A protein surface made mostly of loops poses a mixed chemical problem: exposed backbone groups need hydrogen-bond partners, while greasy and charged side chains sit close together and need different neighbours. The site considered here, on the DUF306 domain-containing protein from Acinetobacter gerneri, combines such loops with a few strand residues.

The target sequence is: MNKFVVVTLMASAISFVGCASNEPSTHYPISREHGSELLQKRTWVLTHLGSTRTQLKATDNKPSLSFDQSTNRFSGSDGCNRIMGTYKATEQSLLFSAVAGTQMMCQENQQLSANYKQALSKVSRYKASGHHLTLLDAQGTTLLRFESTVQPR

The starting design, a 68-residue minibinder, is: NPLKNSKLTLLLDVPPGVNKEDLEKVLPNAREDFIRELRKQGVSPEDAARKLRKQDEQMRRALAKYDQ

The binder meets the target with an N-terminal loop and its first helix. Each mutant carries one replacement and is compared with the parent sequence, meaning the best design up to that point. Every structure, and every gain, loss or tie, is computed rather than measured.

## Mutant 1: L12Y

L12Y, in the binder's loop, leaves predicted affinity essentially unchanged. Leu12 only grazes target Gly101 and Thr102, and tyrosine finds no lasting partner. Nearby contacts shift: binder Ser6 gains a hydrogen bond to the target's Met105 backbone, while Leu10 loses its packing and Leu11 its backbone bond. Gains and losses may roughly cancel, and the parent sequence keeps Leu12.

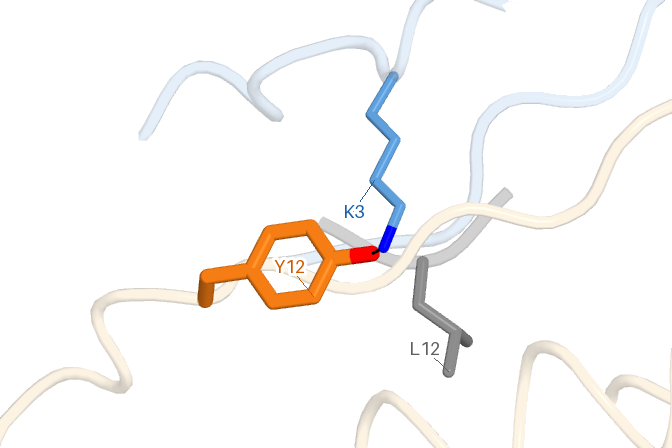
L12Y with the old binder laid onto the new pose, showing the old side chain in gray, the new in orange and target Lys3 in blue. These views use one predicted model apiece and draw its polar contacts as dashes; the description keeps to bonds found in a majority of the models.

## Mutant 2: D13I

The loop replacement D13I gives a poorer predicted binder. Asp13 pairs its backbone with that of target Gly101, whereas the mutant cannot be placed reliably. Isoleucine has the same backbone groups, so its branched, nonpolar side chain may instead disfavor the loop shape needed for pairing. Asp13 stays.

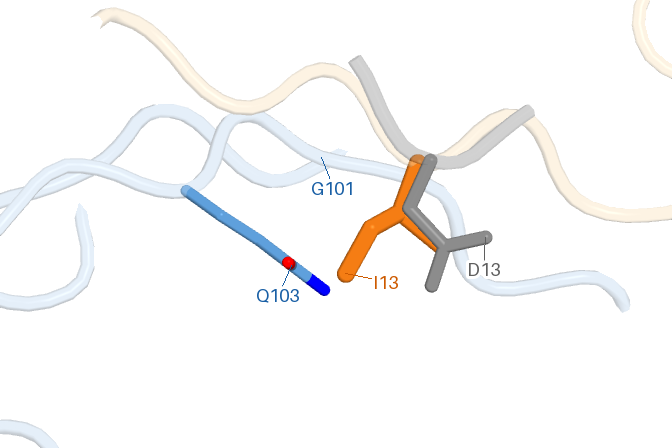
D13I laid onto the parent's pose, beside target Gly101 and Gln103.

## Mutant 3: A30L

With A30L, in the first helix, predicted affinity decreases. Ala30 rests against Arg82 on a target strand, and the leucine mutant has no well-defined binding position. There is probably room for a methyl group but little more, so alanine is retained.

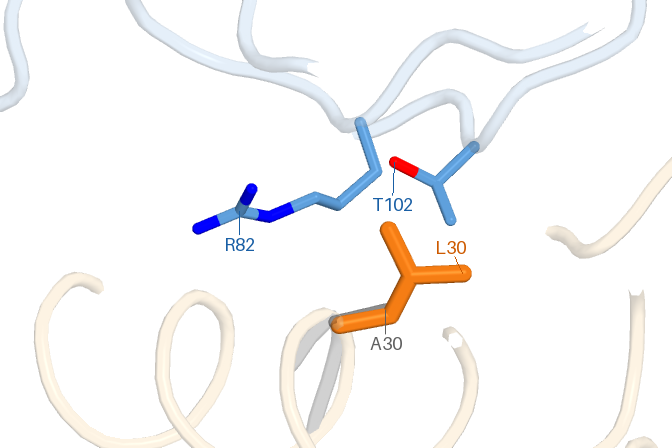
A30L superimposed on the parent's pose, with target Arg82 and Thr102.

## Mutant 4: E37K

E37K, further along the helix, is inferior by the score and is set aside. Glu37 lies against target Met104 and Cys106 and hydrogen-bonds to the backbone of Gln107. Lysine reverses the charge and cannot accept a hydrogen bond through its side chain, which may explain why no convincing complex emerges.

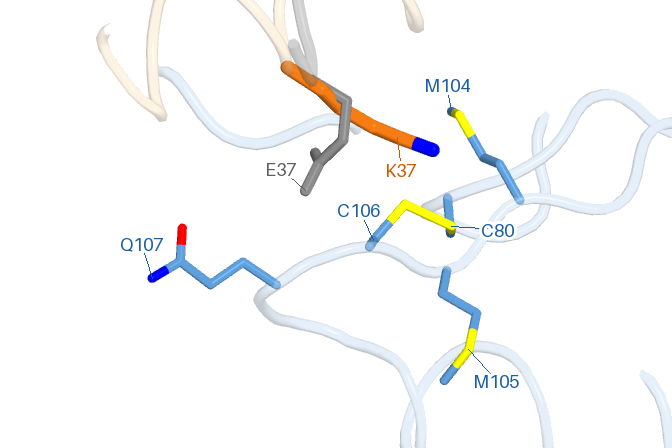
E37K laid onto the parent's pose, near target Cys80 and Met104 through Gln107.

## Mutant 5: L11K

Predicted affinity increases with the loop replacement L11K. Leucine and lysine make the same backbone-to-backbone hydrogen bond with target Gln103, so the contacts do not explain the gain. Possibly this side chain faces water, where a charge is more comfortable than a hydrocarbon. Lys11 enters the parent sequence.

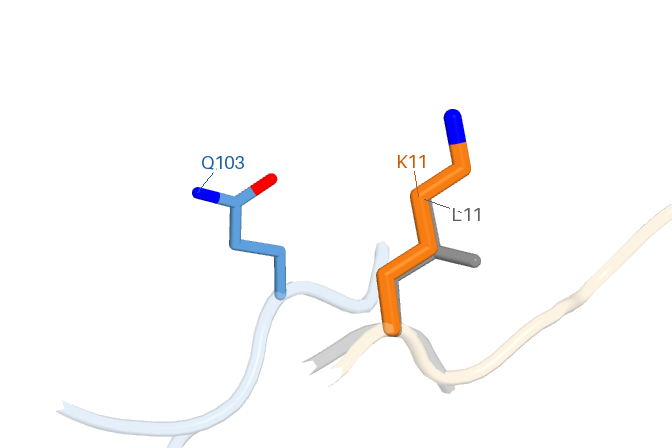
L11K next to target Gln103.

## Mutant 6: L8I

The L8I mutant is a poorer predicted binder. In the parent, loop residue Leu8 nestles against target Met104 and Met105; with isoleucine, the binder's placement becomes uncertain. The two side chains are isomers, which suggests that shape matters here and that branching next to the backbone fits less well. Leu8 remains.

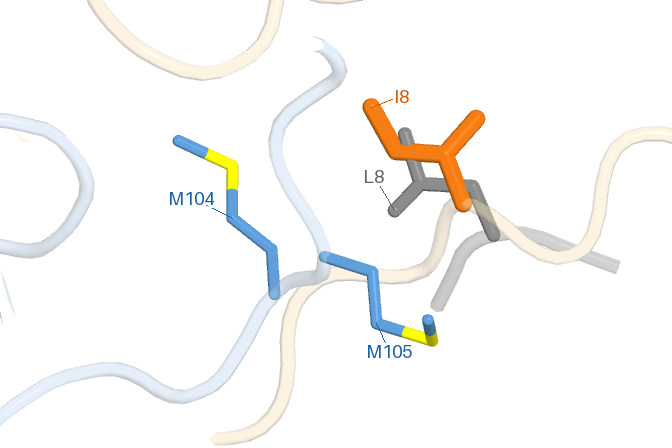
L8I alongside target Met104 and Met105.

## Mutant 7: L10W

L10W, also in the loop, makes a far better predicted binder and is carried forward. Tryptophan touches the same target residues as leucine, Thr102 and Met104. Its broad ring probably covers them more fully, and methionine's polarizable sulfur is generally a good partner for an aromatic face.

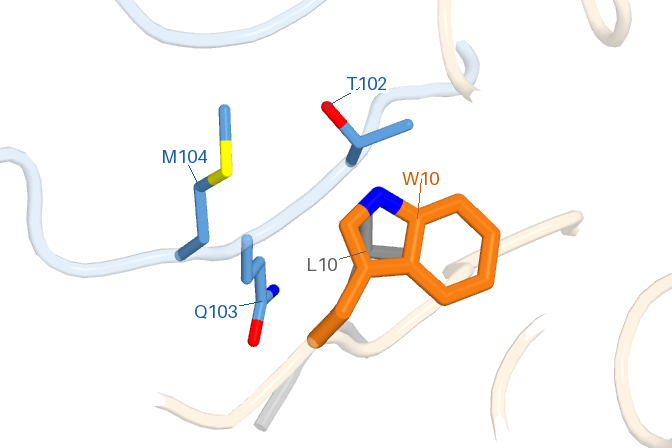
L10W with target Thr102, Gln103 and Met104.

## Mutant 8: E37N

Predicted affinity decreases sharply with the helix replacement E37N, and Glu37 is kept. No dependable pose is found for the mutant. Asparagine can form hydrogen bonds, but it is neutral and one carbon shorter, so it may fail to reach past target Met104 and Cys106 to the Gln107 backbone.

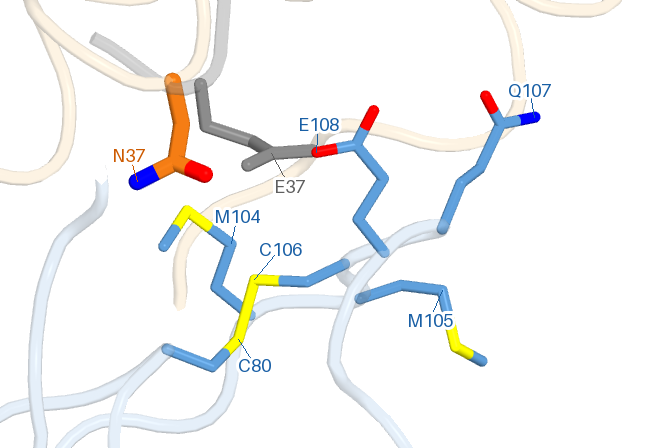
E37N near target Cys80 and Met104 through Glu108.

## Mutant 9: V26F

V26F, in the helix, is superior by the score. Valine contacts target Arg82 and Met84; phenylalanine keeps both and adds Ile83, Gly101 and Thr102. The ring thus spans a target strand and the neighbouring loop, and the extra buried surface plausibly accounts for the gain. Phe26 joins the parent sequence.

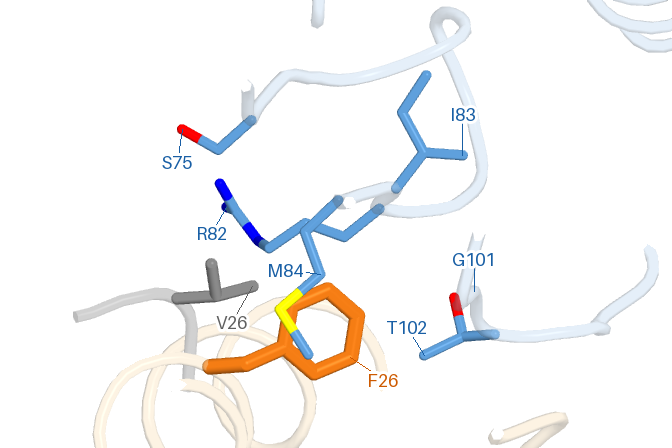
V26F among target Ser75, Arg82, Ile83, Met84, Gly101 and Thr102.

## Mutant 10: D33E

The helix replacement D33E yields a much poorer predicted binder. Glutamate preserves aspartate's salt bridge to target Arg82 and also leans against that residue, but binder Leu23 loses touch with target Met84. Accommodating one more methylene may nudge the helix out of position, even though the charge is conserved. Asp33 stays.

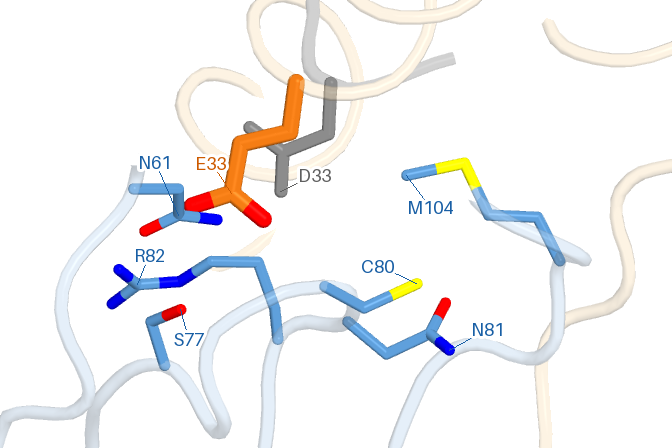
D33E with target Arg82 and surrounding residues, including Cys80, Asn81 and Met104.

## Mutant 11: L23M

By the score, L23M is inferior to the parent sequence and is not adopted. Either side chain at this helix position touches target Met84, and the mutant even gains a salt bridge between binder Lys40 and target Asp60. These contacts leave the decline unexplained, although ordering a more flexible side chain could carry a cost.

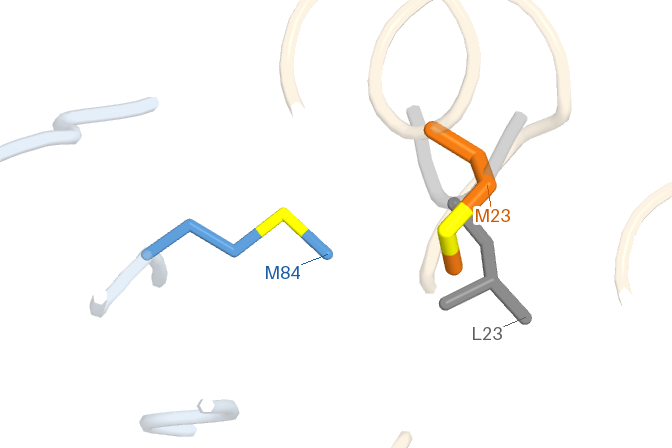
L23M beside target Met84.

## Mutant 12: E37S

E37S causes a large decrease in predicted affinity, so the helix keeps Glu37. The mutant's binding geometry is unresolved. Serine is polar, but probably much too short to reproduce glutamate's packing against target Met104 and Cys106 or its bond to the Gln107 backbone.

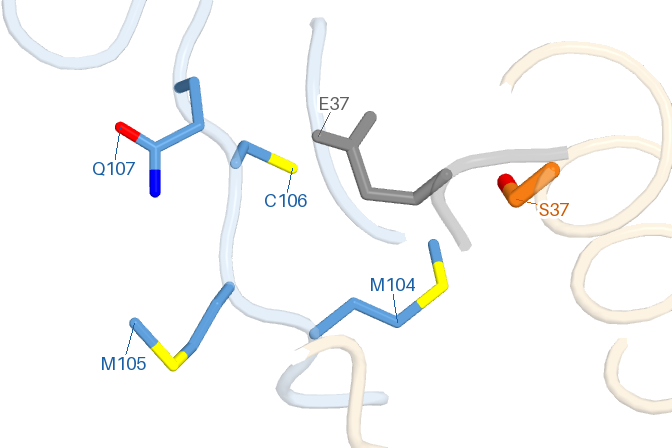
E37S with target Met104, Met105, Cys106 and Gln107.

## Mutant 13: D33W

The D33W mutant is far inferior by the score and is discarded. The helix loses its salt bridge to target Arg82, and the binder adopts a different pose, with Trp33 against target Arg82, Ile83, Met84, Gly101 and Thr102. Binder Phe26 covers this same patch in the parent, suggesting that the bulky indole fits only by rearranging the interface.

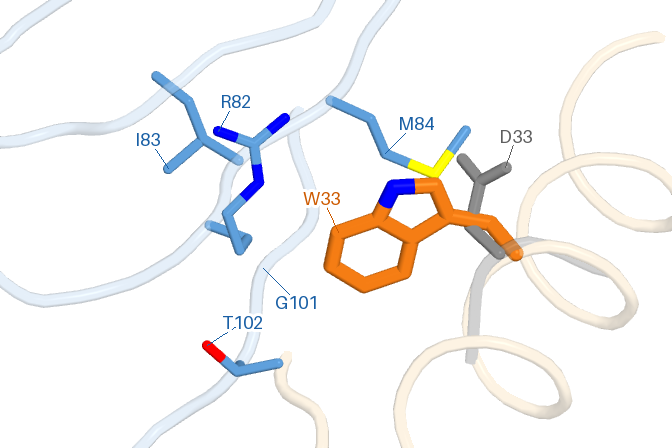
D33W with the old binder laid onto the new pose, showing target Arg82, Ile83, Met84, Gly101 and Thr102.

## Mutant 14: D22N

D22N, early in the helix, gives a better predicted binder and is carried forward. Asp22 touches target Arg73 and Met84 and forms a salt bridge with the arginine, whereas Asn22 simply rests against Arg73.

Elsewhere, binder Asp13 gains contact with target Ala100, Val14 with Met84, and Lys40 with Asp60 through a salt bridge. Binder Pro15, Leu23 and Phe26 lose contact with target Val99, Met84 and Gly101, respectively. An exposed ion pair often contributes little because both charges must shed water, so giving this one up may let the binder settle more favorably.

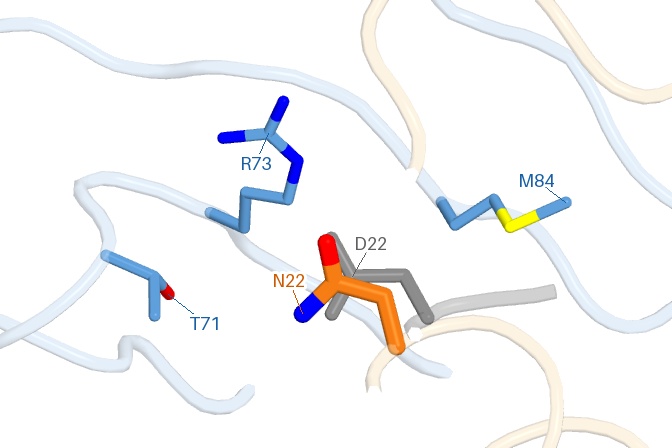
D22N near target Thr71, Arg73 and Met84.

## Mutant 15: E37M

With E37M, the design is a far poorer predicted binder, and Glu37 again remains. The model offers no trustworthy pose. Methionine is long enough to lie along target Met104 and Cys106, but lacks the carboxylate that bonds to the Gln107 backbone. Taken with the lysine, asparagine and serine mutants, this suggests that the position needs both reach and a strong hydrogen-bond acceptor.

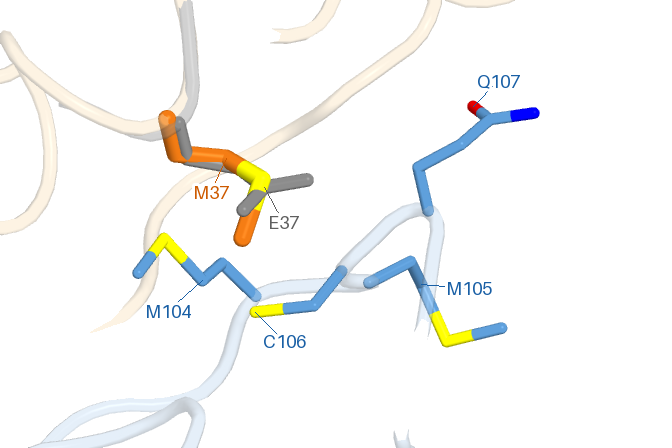
E37M overlaid on the parent's pose, with target Met104 through Gln107.

## Mutant 16: Q41N

Predicted affinity decreases steeply with the helix replacement Q41N. Both amides touch target Gln107, but only glutamine hydrogen-bonds to the backbone of target Met105. The three contacts gained with D22N also disappear, while binder Pro15 regains target Val99. The shorter side chain probably cannot span the distance to its backbone partner, and Gln41 is retained.

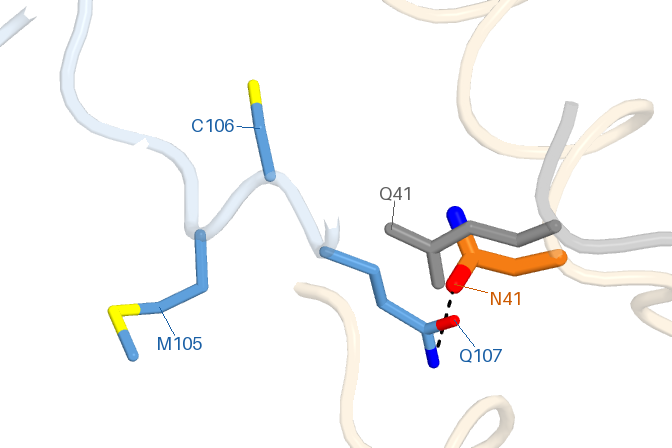
Q41N beside target Met105, Cys106 and Gln107.

## Mutant 17: P15G

P15G, in the loop, is level with the parent sequence by the score. Proline's packing against target Met84, Ala98 and Ala100 gives way to a backbone hydrogen bond with Val99. Among other shifts, binder Asp13 exchanges its contact with target Ala100 for a hydrogen bond to Gln103. New bonds appear to offset lost packing, and Pro15 stays.

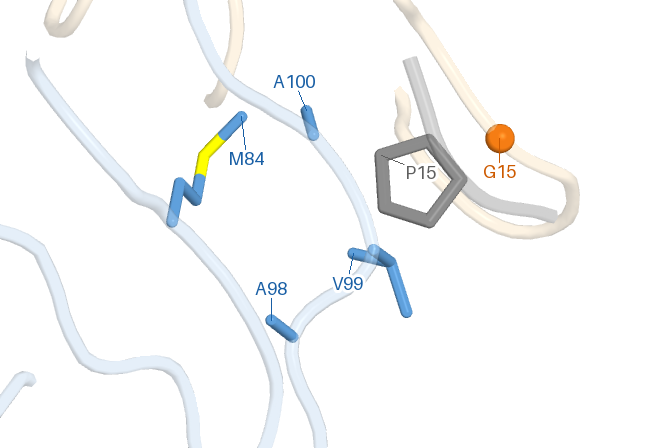
P15G with target Met84, Ala98, Val99 and Ala100.

## The resulting design

The best design overall carries L10W, L11K, D22N and V26F, and is a far better predicted binder than the start, with a confidently modelled interface.

Its sequence is: NPLKNSKLTWKLDVPPGVNKENLEKFLPNAREDFIRELRKQGVSPEDAARKLRKQDEQMRRALAKYDQ

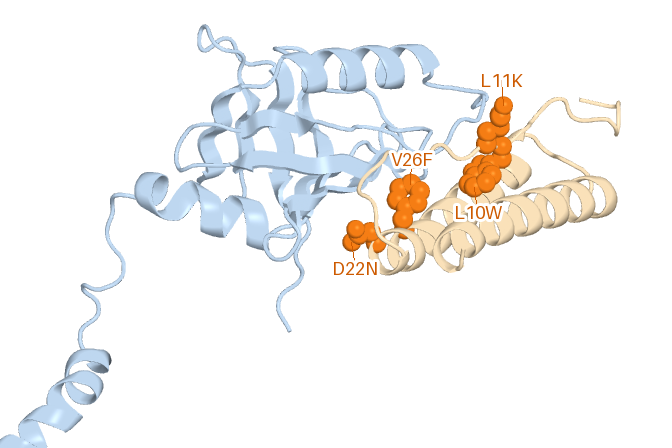
The whole final complex, with the target in pale blue, the binder in pale orange and side chains that differ from the start as orange spheres.

## What this target wants from a binder

In the binder's loop, the predictions favor backbone pairing from positions 11 and 13 to target Gln103 and Gly101, with lysine preferred over leucine at 11 and aspartate over isoleucine at 13. They also favor well-fitted nonpolar cover: binder Leu8 on target Met105, Trp10 over Thr102 and Met104, and, from the helix, Phe26 across the strand from Arg82 to Met84.

Elsewhere on the helix, the preferred polar side chains have a precise length: Asp33 beside target Arg82, and Glu37 and Gln41 reaching the target backbone at Gln107 and Met105. Neutral Asn22 is favored over aspartate next to target Arg73. Binder Lys40 pairs with target Asp60 and Glu108, though no mutant tests it.

Positions 12 and 15 tolerate the one replacement tried at each. The predictions argue against more bulk at 30 or 33, isoleucine at 8 or 13, methionine at 23, a shorter amide at 41, and any of the tested substitutes for Glu37.